Fitting a nanobody to a bacterial A/B barrel protein

This site poses a mixed chemical problem. A helical stretch offers acidic side chains, then alanine, proline and glycine, which give a binder little to grip and leave backbone within reach. Beside it runs a strand where charged and hydrophobic residues mingle. A binder must cover the nonpolar surface without burying charges unpaired.

The target is a bacterial stress-response A/B barrel domain-containing protein: MIRHIVMVKLPQEIRAEAVEAIEAGMAPLPGKLSEIKYMDVGANISSSPKAHDLAIVLDFEDEAGLGVFAADPDHKEVVSYIRSRAESISIVDYVL

The starting binder is a nanobody: EVQLVESGGGLVQAGGSLRLSCVASGIINSRYPRAWYRQPPGNERDWVATITHTKTIYADSVKGRFTVSRDNAKNTLYLQMNSLEPEDTATYYCWDGANAIWGQGTLVTVSS

In silico complex, binder last:
Amino acid sequence: MIRHIVMVKLPQEIRAEAVEAIEAGMAPLPGKLSEIKYMDVGANISSSPKAHDLAIVLDFEDEAGLGVFAADPDHKEVVSYIRSRAESISIVDYVL
Amino acid sequence: EVQLVESGGGLVQAGGSLRLSCVASGIINSRYPRAWYRQPPGNERDWVATITHTKTIYADSVKGRFTVSRDNAKNTLYLQMNSLEPEDTATYYCWDGANAIWGQGTLVTVSS
């Protein structure tokens, strides 16, 4: 099992709108892609200056499943949205 | 084994309302999302709405008209559909994220 974690930092002026758009873009994917074994999308609650604004956590059985997700057009659309708006994107993949 | 059974579909005139139900026959984990999808005749299955442990999220096409709710005591997920339009005609499916399973669907037909 592979856990894929993404943390996104967004400009303050678009934060609420962007978090909602990312949540809406991600929400359909688990029903469309059986390779997604778990998904959680969570908005930050911390006041820490090091905090990001949003986390996306995904579990895949293996790297093949992660590859199917990475290539999915609807997922790529969410990635494009994030890249065009984010101040920072941090990623970690690890074995469960 | 968990099974999902949708009900409440039927024929309704434009502007009307329907409430769909999805009853689960076993234990579901409310920490995992549940969702409604629909498949219009001759088209791909489209996402409608998702309920998580903290919020509900809607497709833009149904925002303000559709509401997802649940009754955990009855193992039931609901979709309240108001202000129905002919473009809402589809087979509606519920989905459970904990078990990665689908119901068999319930047909909604909206006539003008």

Numbering runs sequentially along each chain rather than by an antibody scheme. All structures and changes in binding here are predictions, not measurements.

At the start, the binder's CDR1 residue Tyr32 rests on target Tyr38. In CDR2, Lys55 forms a salt bridge with target Glu23, and Ile57 lies against target Glu23, Ala24 and Ala27. Framework Trp47 covers target Ala27 and Pro28, while framework Tyr37 hydrogen-bonds to the backbone of target Pro28 and Gly31. CDR3's Trp95 meets target Pro30 and Gly31, and framework Trp102 also touches Gly31.

In each round a script makes substitutions in the incumbent, the best binder so far, and the variant is compared with it.

Q: Do Tyr32Glu and His53Tyr reduce the binder's affinity for the target?

A: Yes, predicted affinity falls sharply. Glutamate replaces the ring resting on target Tyr38 with a charge, while tyrosine enlarges a CDR2 residue that only grazed target Asp40. The variant cannot be placed reliably, so its contacts are unknown, and the starting design stays the incumbent.

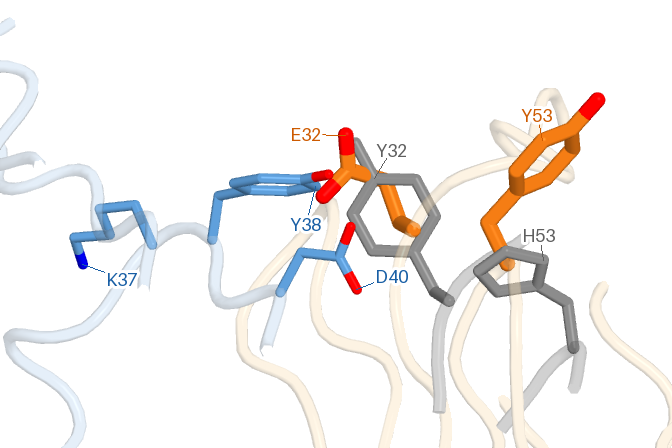
Tyr32Glu and His53Tyr near target Lys37, Tyr38 and Asp40, with old side chains gray, new ones orange and target residues blue. These views use one predicted model apiece and draw its polar contacts as dashes; the text counts only contacts that most of the models share.

Q: Are Lys55His and Trp95Lys deleterious to binding?

A: No, the pair is predicted to be about neutral. His55 trades the salt bridge to target Glu23 for a hydrogen bond and lies against target Glu20. Lys95 loses tryptophan's hold on target Pro30 and Gly31. The binder shifts: its Tyr32 leaves target Tyr38, its Tyr37 switches backbone partners to target Ala27, and its Trp47 reaches target Ala24. A new salt bridge from binder Arg34 to target Asp40 may help offset the losses. Neither substitution is kept.

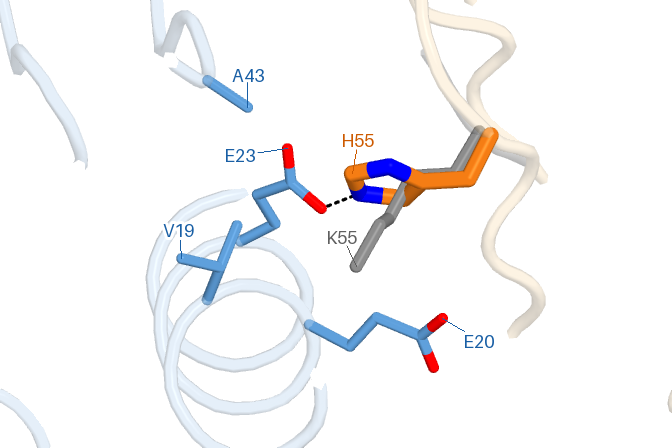
Lys55His near target Glu20 and Glu23, with the old binder laid onto the new pose.

Q: Is the variant with Tyr32Phe, Thr50Asp and Lys55Gln better, worse or tied?

A: Far worse, by prediction, with no dependable binding geometry. Phenylalanine keeps the ring that met target Tyr38, but glutamine gives up the charge paired with target Glu23. Aspartate puts an acid at a CDR2 position that brushed target Ala27, which may be costly beside a nonpolar surface.

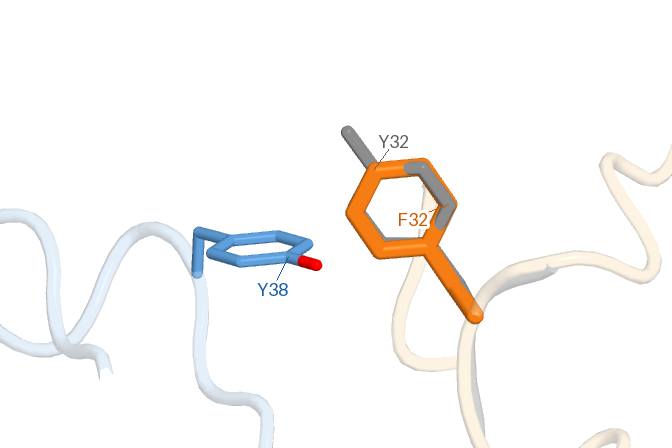
Tyr32Phe beside target Tyr38, overlaid on the incumbent's pose.

Q: Is the effect of Tyr32Leu and Thr50Lys on affinity positive, negative or null?

A: Strongly negative in the model, which finds no convincing complex. Leucine is hydrophobic but lacks a flat face for target Tyr38, and lysine brings a long, charged chain near target Ala27. Either could be responsible.

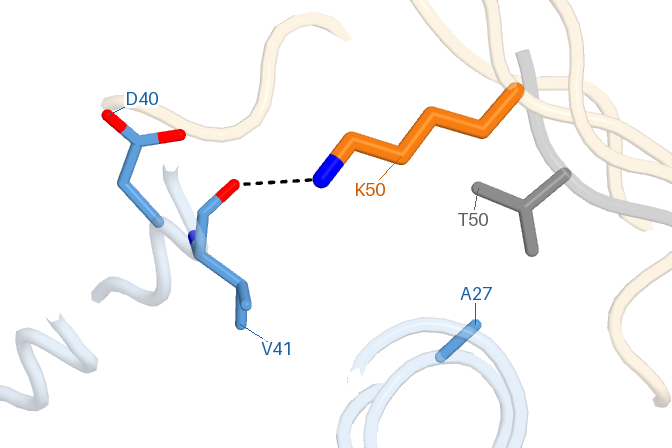
Thr50Lys near target Ala27, Asp40 and Val41.

Q: How do Tyr32Gln, Lys55Arg and Ile57Glu rate as a modification?

A: Very harmful, most likely; no trustworthy pose is predicted. Arginine keeps the positive charge, but glutamine removes the ring facing target Tyr38. Glutamate at 57 plausibly suits neither the target's alanines nor its like-charged Glu23.

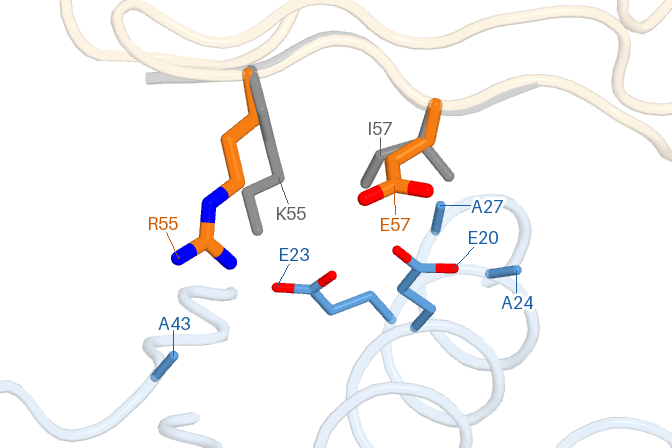
Ile57Glu and Lys55Arg near target Glu20, Glu23, Ala24 and Ala27, overlaid on the incumbent's pose.

Q: Do Tyr32Asp, Lys55Pro and Ile57Pro reduce affinity?

A: Yes, computed affinity drops steeply, and the binder's position becomes uncertain. The side chains that met target Tyr38, Glu23 and the helix alanines all go at once. Prolines also restrict the backbone and may distort CDR2.

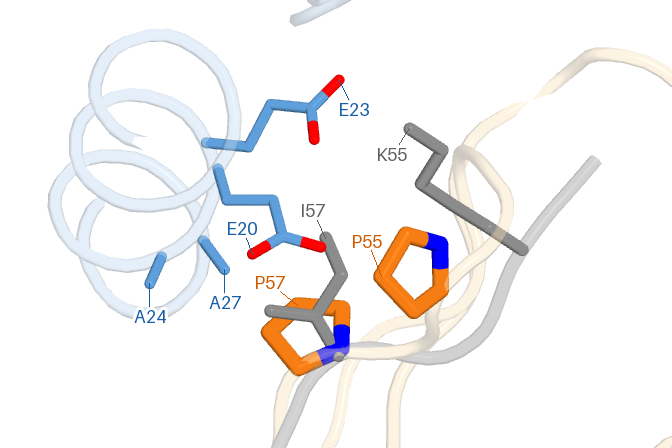
Ile57Pro and Lys55Pro near target Glu20, Glu23, Ala24 and Ala27.

Q: Are Tyr32Leu and His53Trp deleterious to binding?

A: Yes, severely so in the prediction, which gives no reliable arrangement. Tryptophan adds bulk near target Asp40, and leucine again replaces the ring against target Tyr38. Both leucine variants fare badly, but each carries another substitution, so leucine's share is unknown.

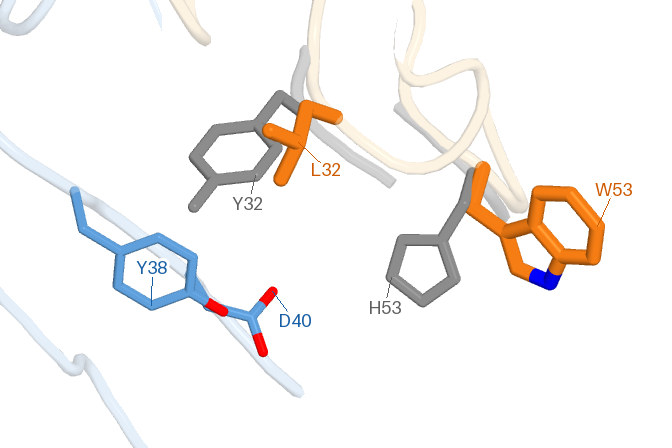
Tyr32Leu and His53Trp near target Tyr38 and Asp40, overlaid on the incumbent's pose.

Q: Is the variant with Thr50Ser and Ile57Lys better, worse or tied?

A: It is predicted to be much worse, without a credible pose. Serine removes just a methyl group near target Ala27. Lysine could in principle pair with target Glu23, but it sacrifices isoleucine's branched surface against target Ala24 and Ala27, which may matter more.

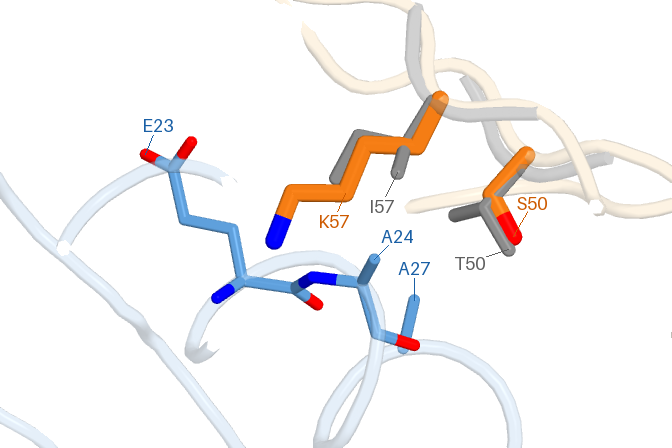
Ile57Lys and Thr50Ser near target Glu23, Ala24 and Ala27, overlaid on the incumbent's pose.

Q: Is the effect of Tyr32Trp, Lys55Asp and Ile57Thr positive, negative or null?

A: Heavily negative, as modelled, and no clear docking emerges. Aspartate reverses the charge facing target Glu23, probably turning attraction into repulsion. Threonine offers the target's alanines less nonpolar surface, and tryptophan must fit a larger ring against target Tyr38.

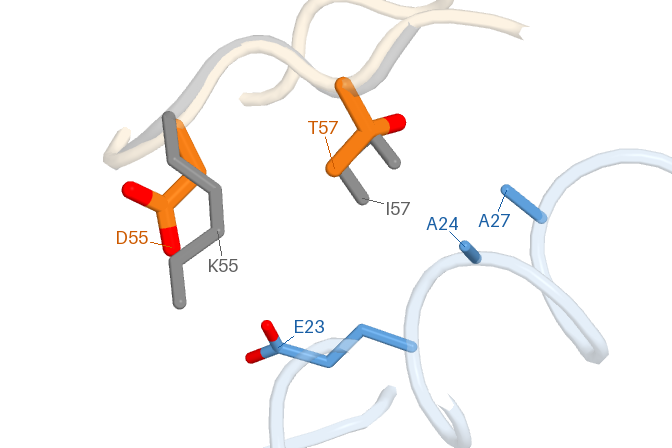
Ile57Thr and Lys55Asp near target Glu23, Ala24 and Ala27, overlaid on the incumbent's pose.

Q: How do Ser30Gly, Thr54Glu and Lys55Arg rate as a modification?

A: Very harmful is the expectation, with no settled pose. Neither Ser30 in CDR1 nor Thr54 in CDR2 had a steady partner, and arginine preserves the charge facing target Glu23, so the old contacts do not explain this. Glycine might loosen its loop, or glutamate might be repelled by the acidic helix.

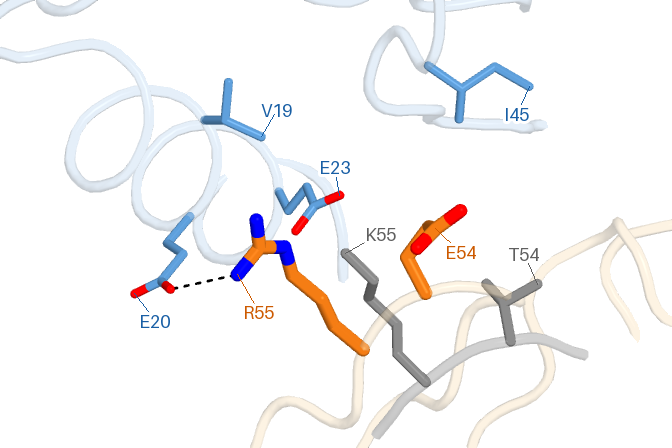
Lys55Arg and Thr54Glu near target Val19, Glu20 and Glu23.

Q: Do Tyr32Asp, Lys55Arg and Ile57Phe reduce affinity?

A: Yes, predicted affinity is far lower, and the complex is poorly defined. Aspartate cannot supply a ring for target Tyr38, and phenylalanine may be the wrong shape for isoleucine's place on the helix. Arginine has so far appeared only alongside other changes, so it cannot be singled out.

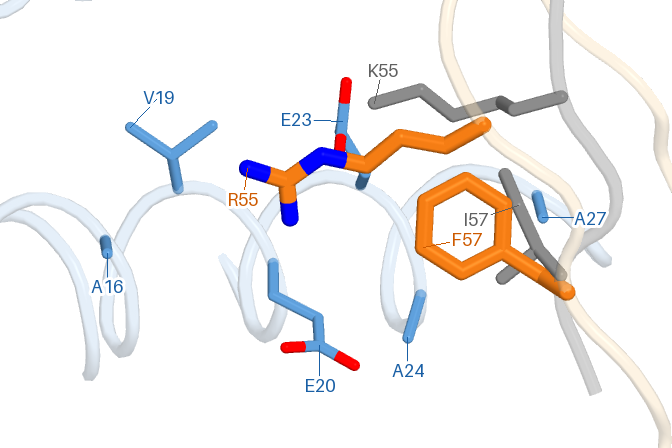
Ile57Phe and Lys55Arg near target Glu20, Glu23, Ala24 and Ala27.

Q: Are Tyr32Lys and Thr50Ile deleterious to binding?

A: Yes, greatly, according to a prediction that cannot place the binder with confidence. Lysine swaps the ring on target Tyr38 for a charge that target Lys37 might repel. Isoleucine removes a hydroxyl and adds bulk near target Ala27.

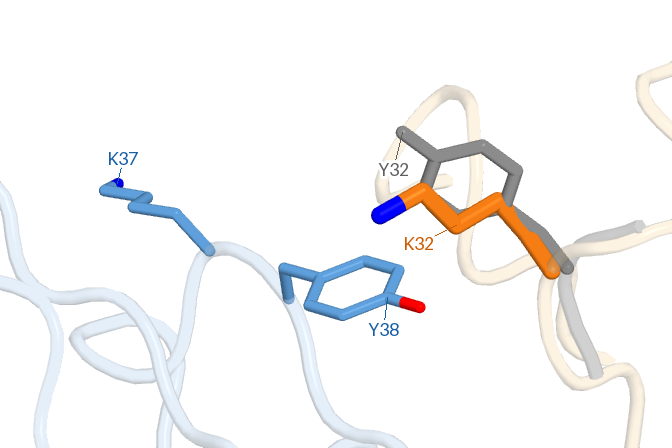
Tyr32Lys near target Lys37 and Tyr38, overlaid on the incumbent's pose.

Q: Is the variant with Tyr32His and Lys55Trp better, worse or tied?

A: Far worse in the computation, with no believable pose. Histidine offers target Tyr38 a smaller, more polar ring, and tryptophan cannot form a salt bridge with target Glu23. The earlier His55 variant tied without that bridge, so charge loss may not be the whole explanation.

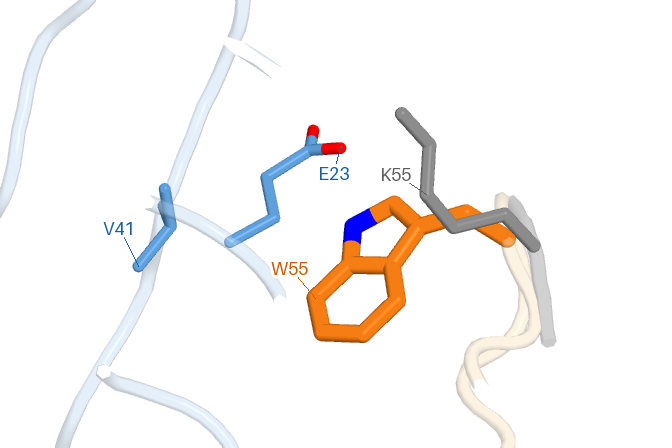
Lys55Trp near target Glu23 and Val41, overlaid on the incumbent's pose.

Q: Is the effect of Tyr32Phe, His53Arg and Trp95Tyr positive, negative or null?

A: Negative by prediction, though less drastically. Phe32 keeps the contact with target Tyr38 and adds Met39. Tyr95 still covers target Pro30 and Gly31 and hydrogen-bonds to the Pro30 backbone. Arg53 finds no steady partner, although histidine had grazed target Asp40. These contacts do not readily explain the decline.

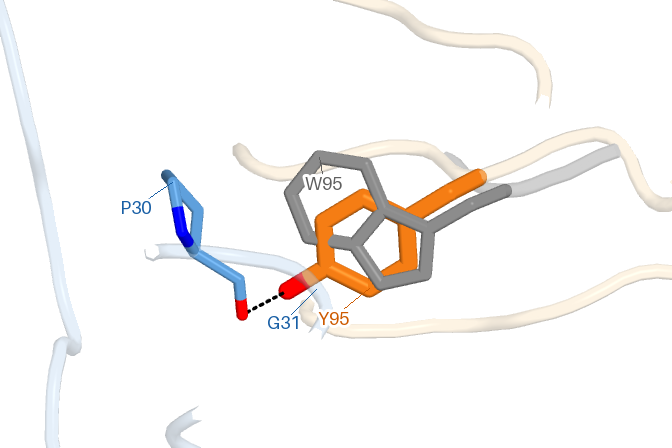
Trp95Tyr beside target Pro30 and Gly31.

Q: How do Thr50Ser and His53Gly rate as a modification?

A: Most likely very harmful, and the modelled pose is unreliable. The original residues only skim target Ala27 and Asp40, so lost contact seems too small a cause. They may instead help shape CDR2. The starting design remains the incumbent.

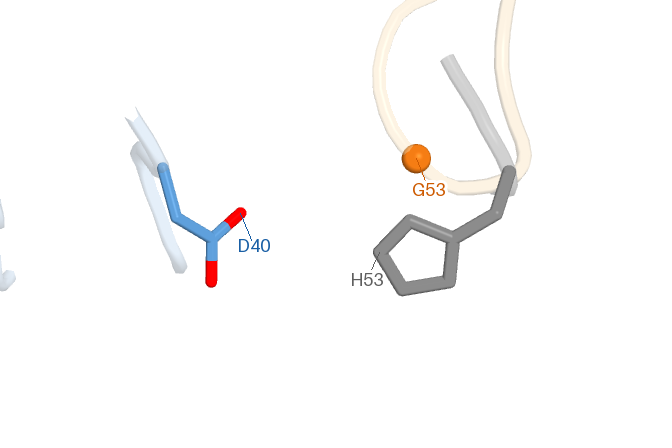
His53Gly near target Asp40, overlaid on the incumbent's pose.

Q: Do Pro33Tyr and Ala98Ser reduce affinity?

A: No, predicted affinity rises greatly. Neither original residue had a steady target contact. In CDR1, Tyr33 now lies across target Met39, Asp40 and Val41, its broad ring apparently suiting the strand. In CDR3, Ser98 hydrogen-bonds to the backbone of target Lys37.

The pose shifts, and binder His53 now presses against target Asp40 and hydrogen-bonds to it. Binder Tyr32 leaves target Tyr38, while binder Tyr37 exchanges its backbone bonds to target Pro28 and Gly31 for one to Ala27. A fuller grip on the strand may explain the gain, but the credit cannot be divided. Both substitutions pass into the new incumbent.

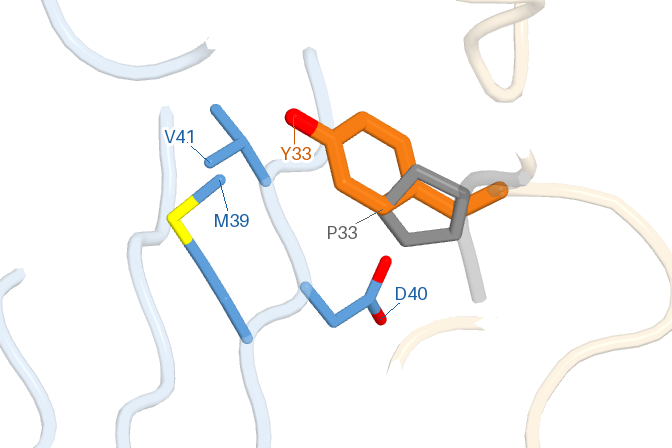
Pro33Tyr against target Met39, Asp40 and Val41, with the old binder laid onto the new pose.

Q: Are Arg31Met, Thr52Asn and Lys55Arg deleterious to binding?

A: No, together they are predicted to be advantageous. In this incumbent, Lys55 already bridges target Glu20 and Glu23 and lies against Glu20. Arginine keeps those interactions and also lies against Glu23, perhaps thanks to its broad charged end. CDR2's Asn52 brushes target Val41 as well as the Glu23 that threonine grazed. Position 31 in CDR1 has no steady contact before or after.

Binder Tyr37 regains its backbone bond to target Gly31, and binder Thr50 and Ile57 settle onto target Ala27 and Ala24, respectively. Binder Ser98 loses its bond to target Lys37, and binder Asn99 lets go of target Pro30. A closer fit along the helix may outweigh these losses. Arginine's earlier poor showings came with different companions and a different incumbent, and its own effect is still not isolated. All three substitutions are kept.

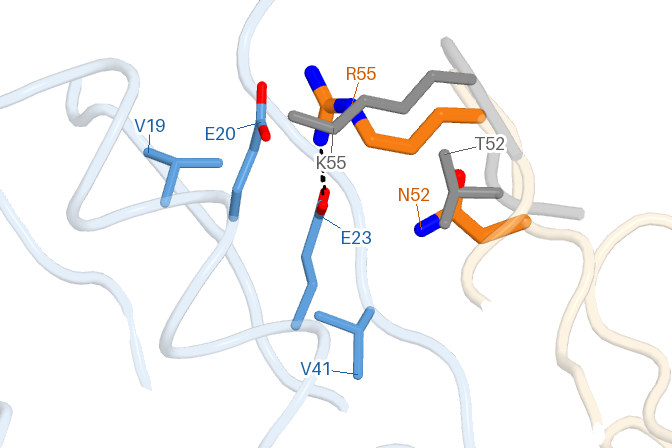
Lys55Arg and Thr52Asn near target Glu20, Glu23 and Val41.

The best design overall carries Arg31Met, Pro33Tyr, Thr52Asn, Lys55Arg and Ala98Ser. It is predicted to bind far better than the start, with a confidently modelled interface: EVQLVESGGGLVQAGGSLRLSCVASGIINSMYYRAWYRQPPGNERDWVATINHTRTIYADSVKGRFTVSRDNAKNTLYLQMNSLEPEDTATYYCWDGSNAIWGQGTLVTVSS

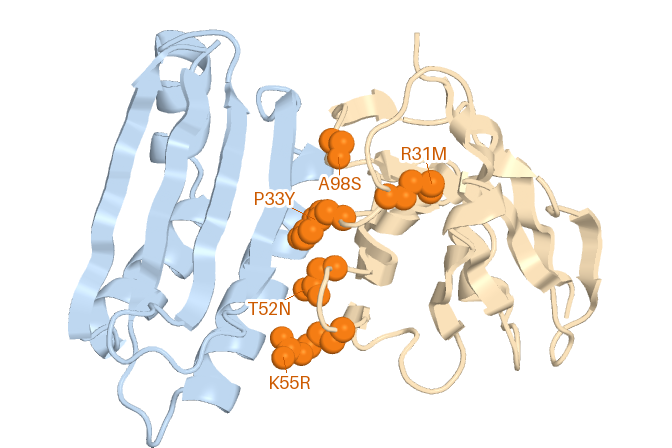
The whole final complex, with the target pale blue, the binder pale orange and side chains that differ from the start as orange spheres.

The predictions favor a binder that holds helix and strand together. On the helical side, they favor a long positive side chain at binder position 55 for target Glu20 and Glu23, with Ile57 and Thr50 against the target's alanines. Binder aromatics Trp47, Trp95 and Trp102 cover the stretch from target Ala27 to Gly31, and binder Tyr37 bonds to its backbone.

On the strand, the favored design has tyrosine at binder position 33 across target Met39 to Val41, and histidine at 53 to hydrogen-bond with target Asp40. Binder Gly97 pairs backbone to backbone with target Met39, which Trp95 also touches, and binder Ala100 rests on target Lys37.

The predictions argue against acids facing the target's glutamates, and against charges or prolines where the binder covers its alanines. Every variant that replaces binder Thr50, His53, Ile57 or Tyr32 fares worse, even though Tyr32 ends up without its original contact. Those substitutions always come in combination, so they are grounds for caution rather than proof that any one residue is indispensable.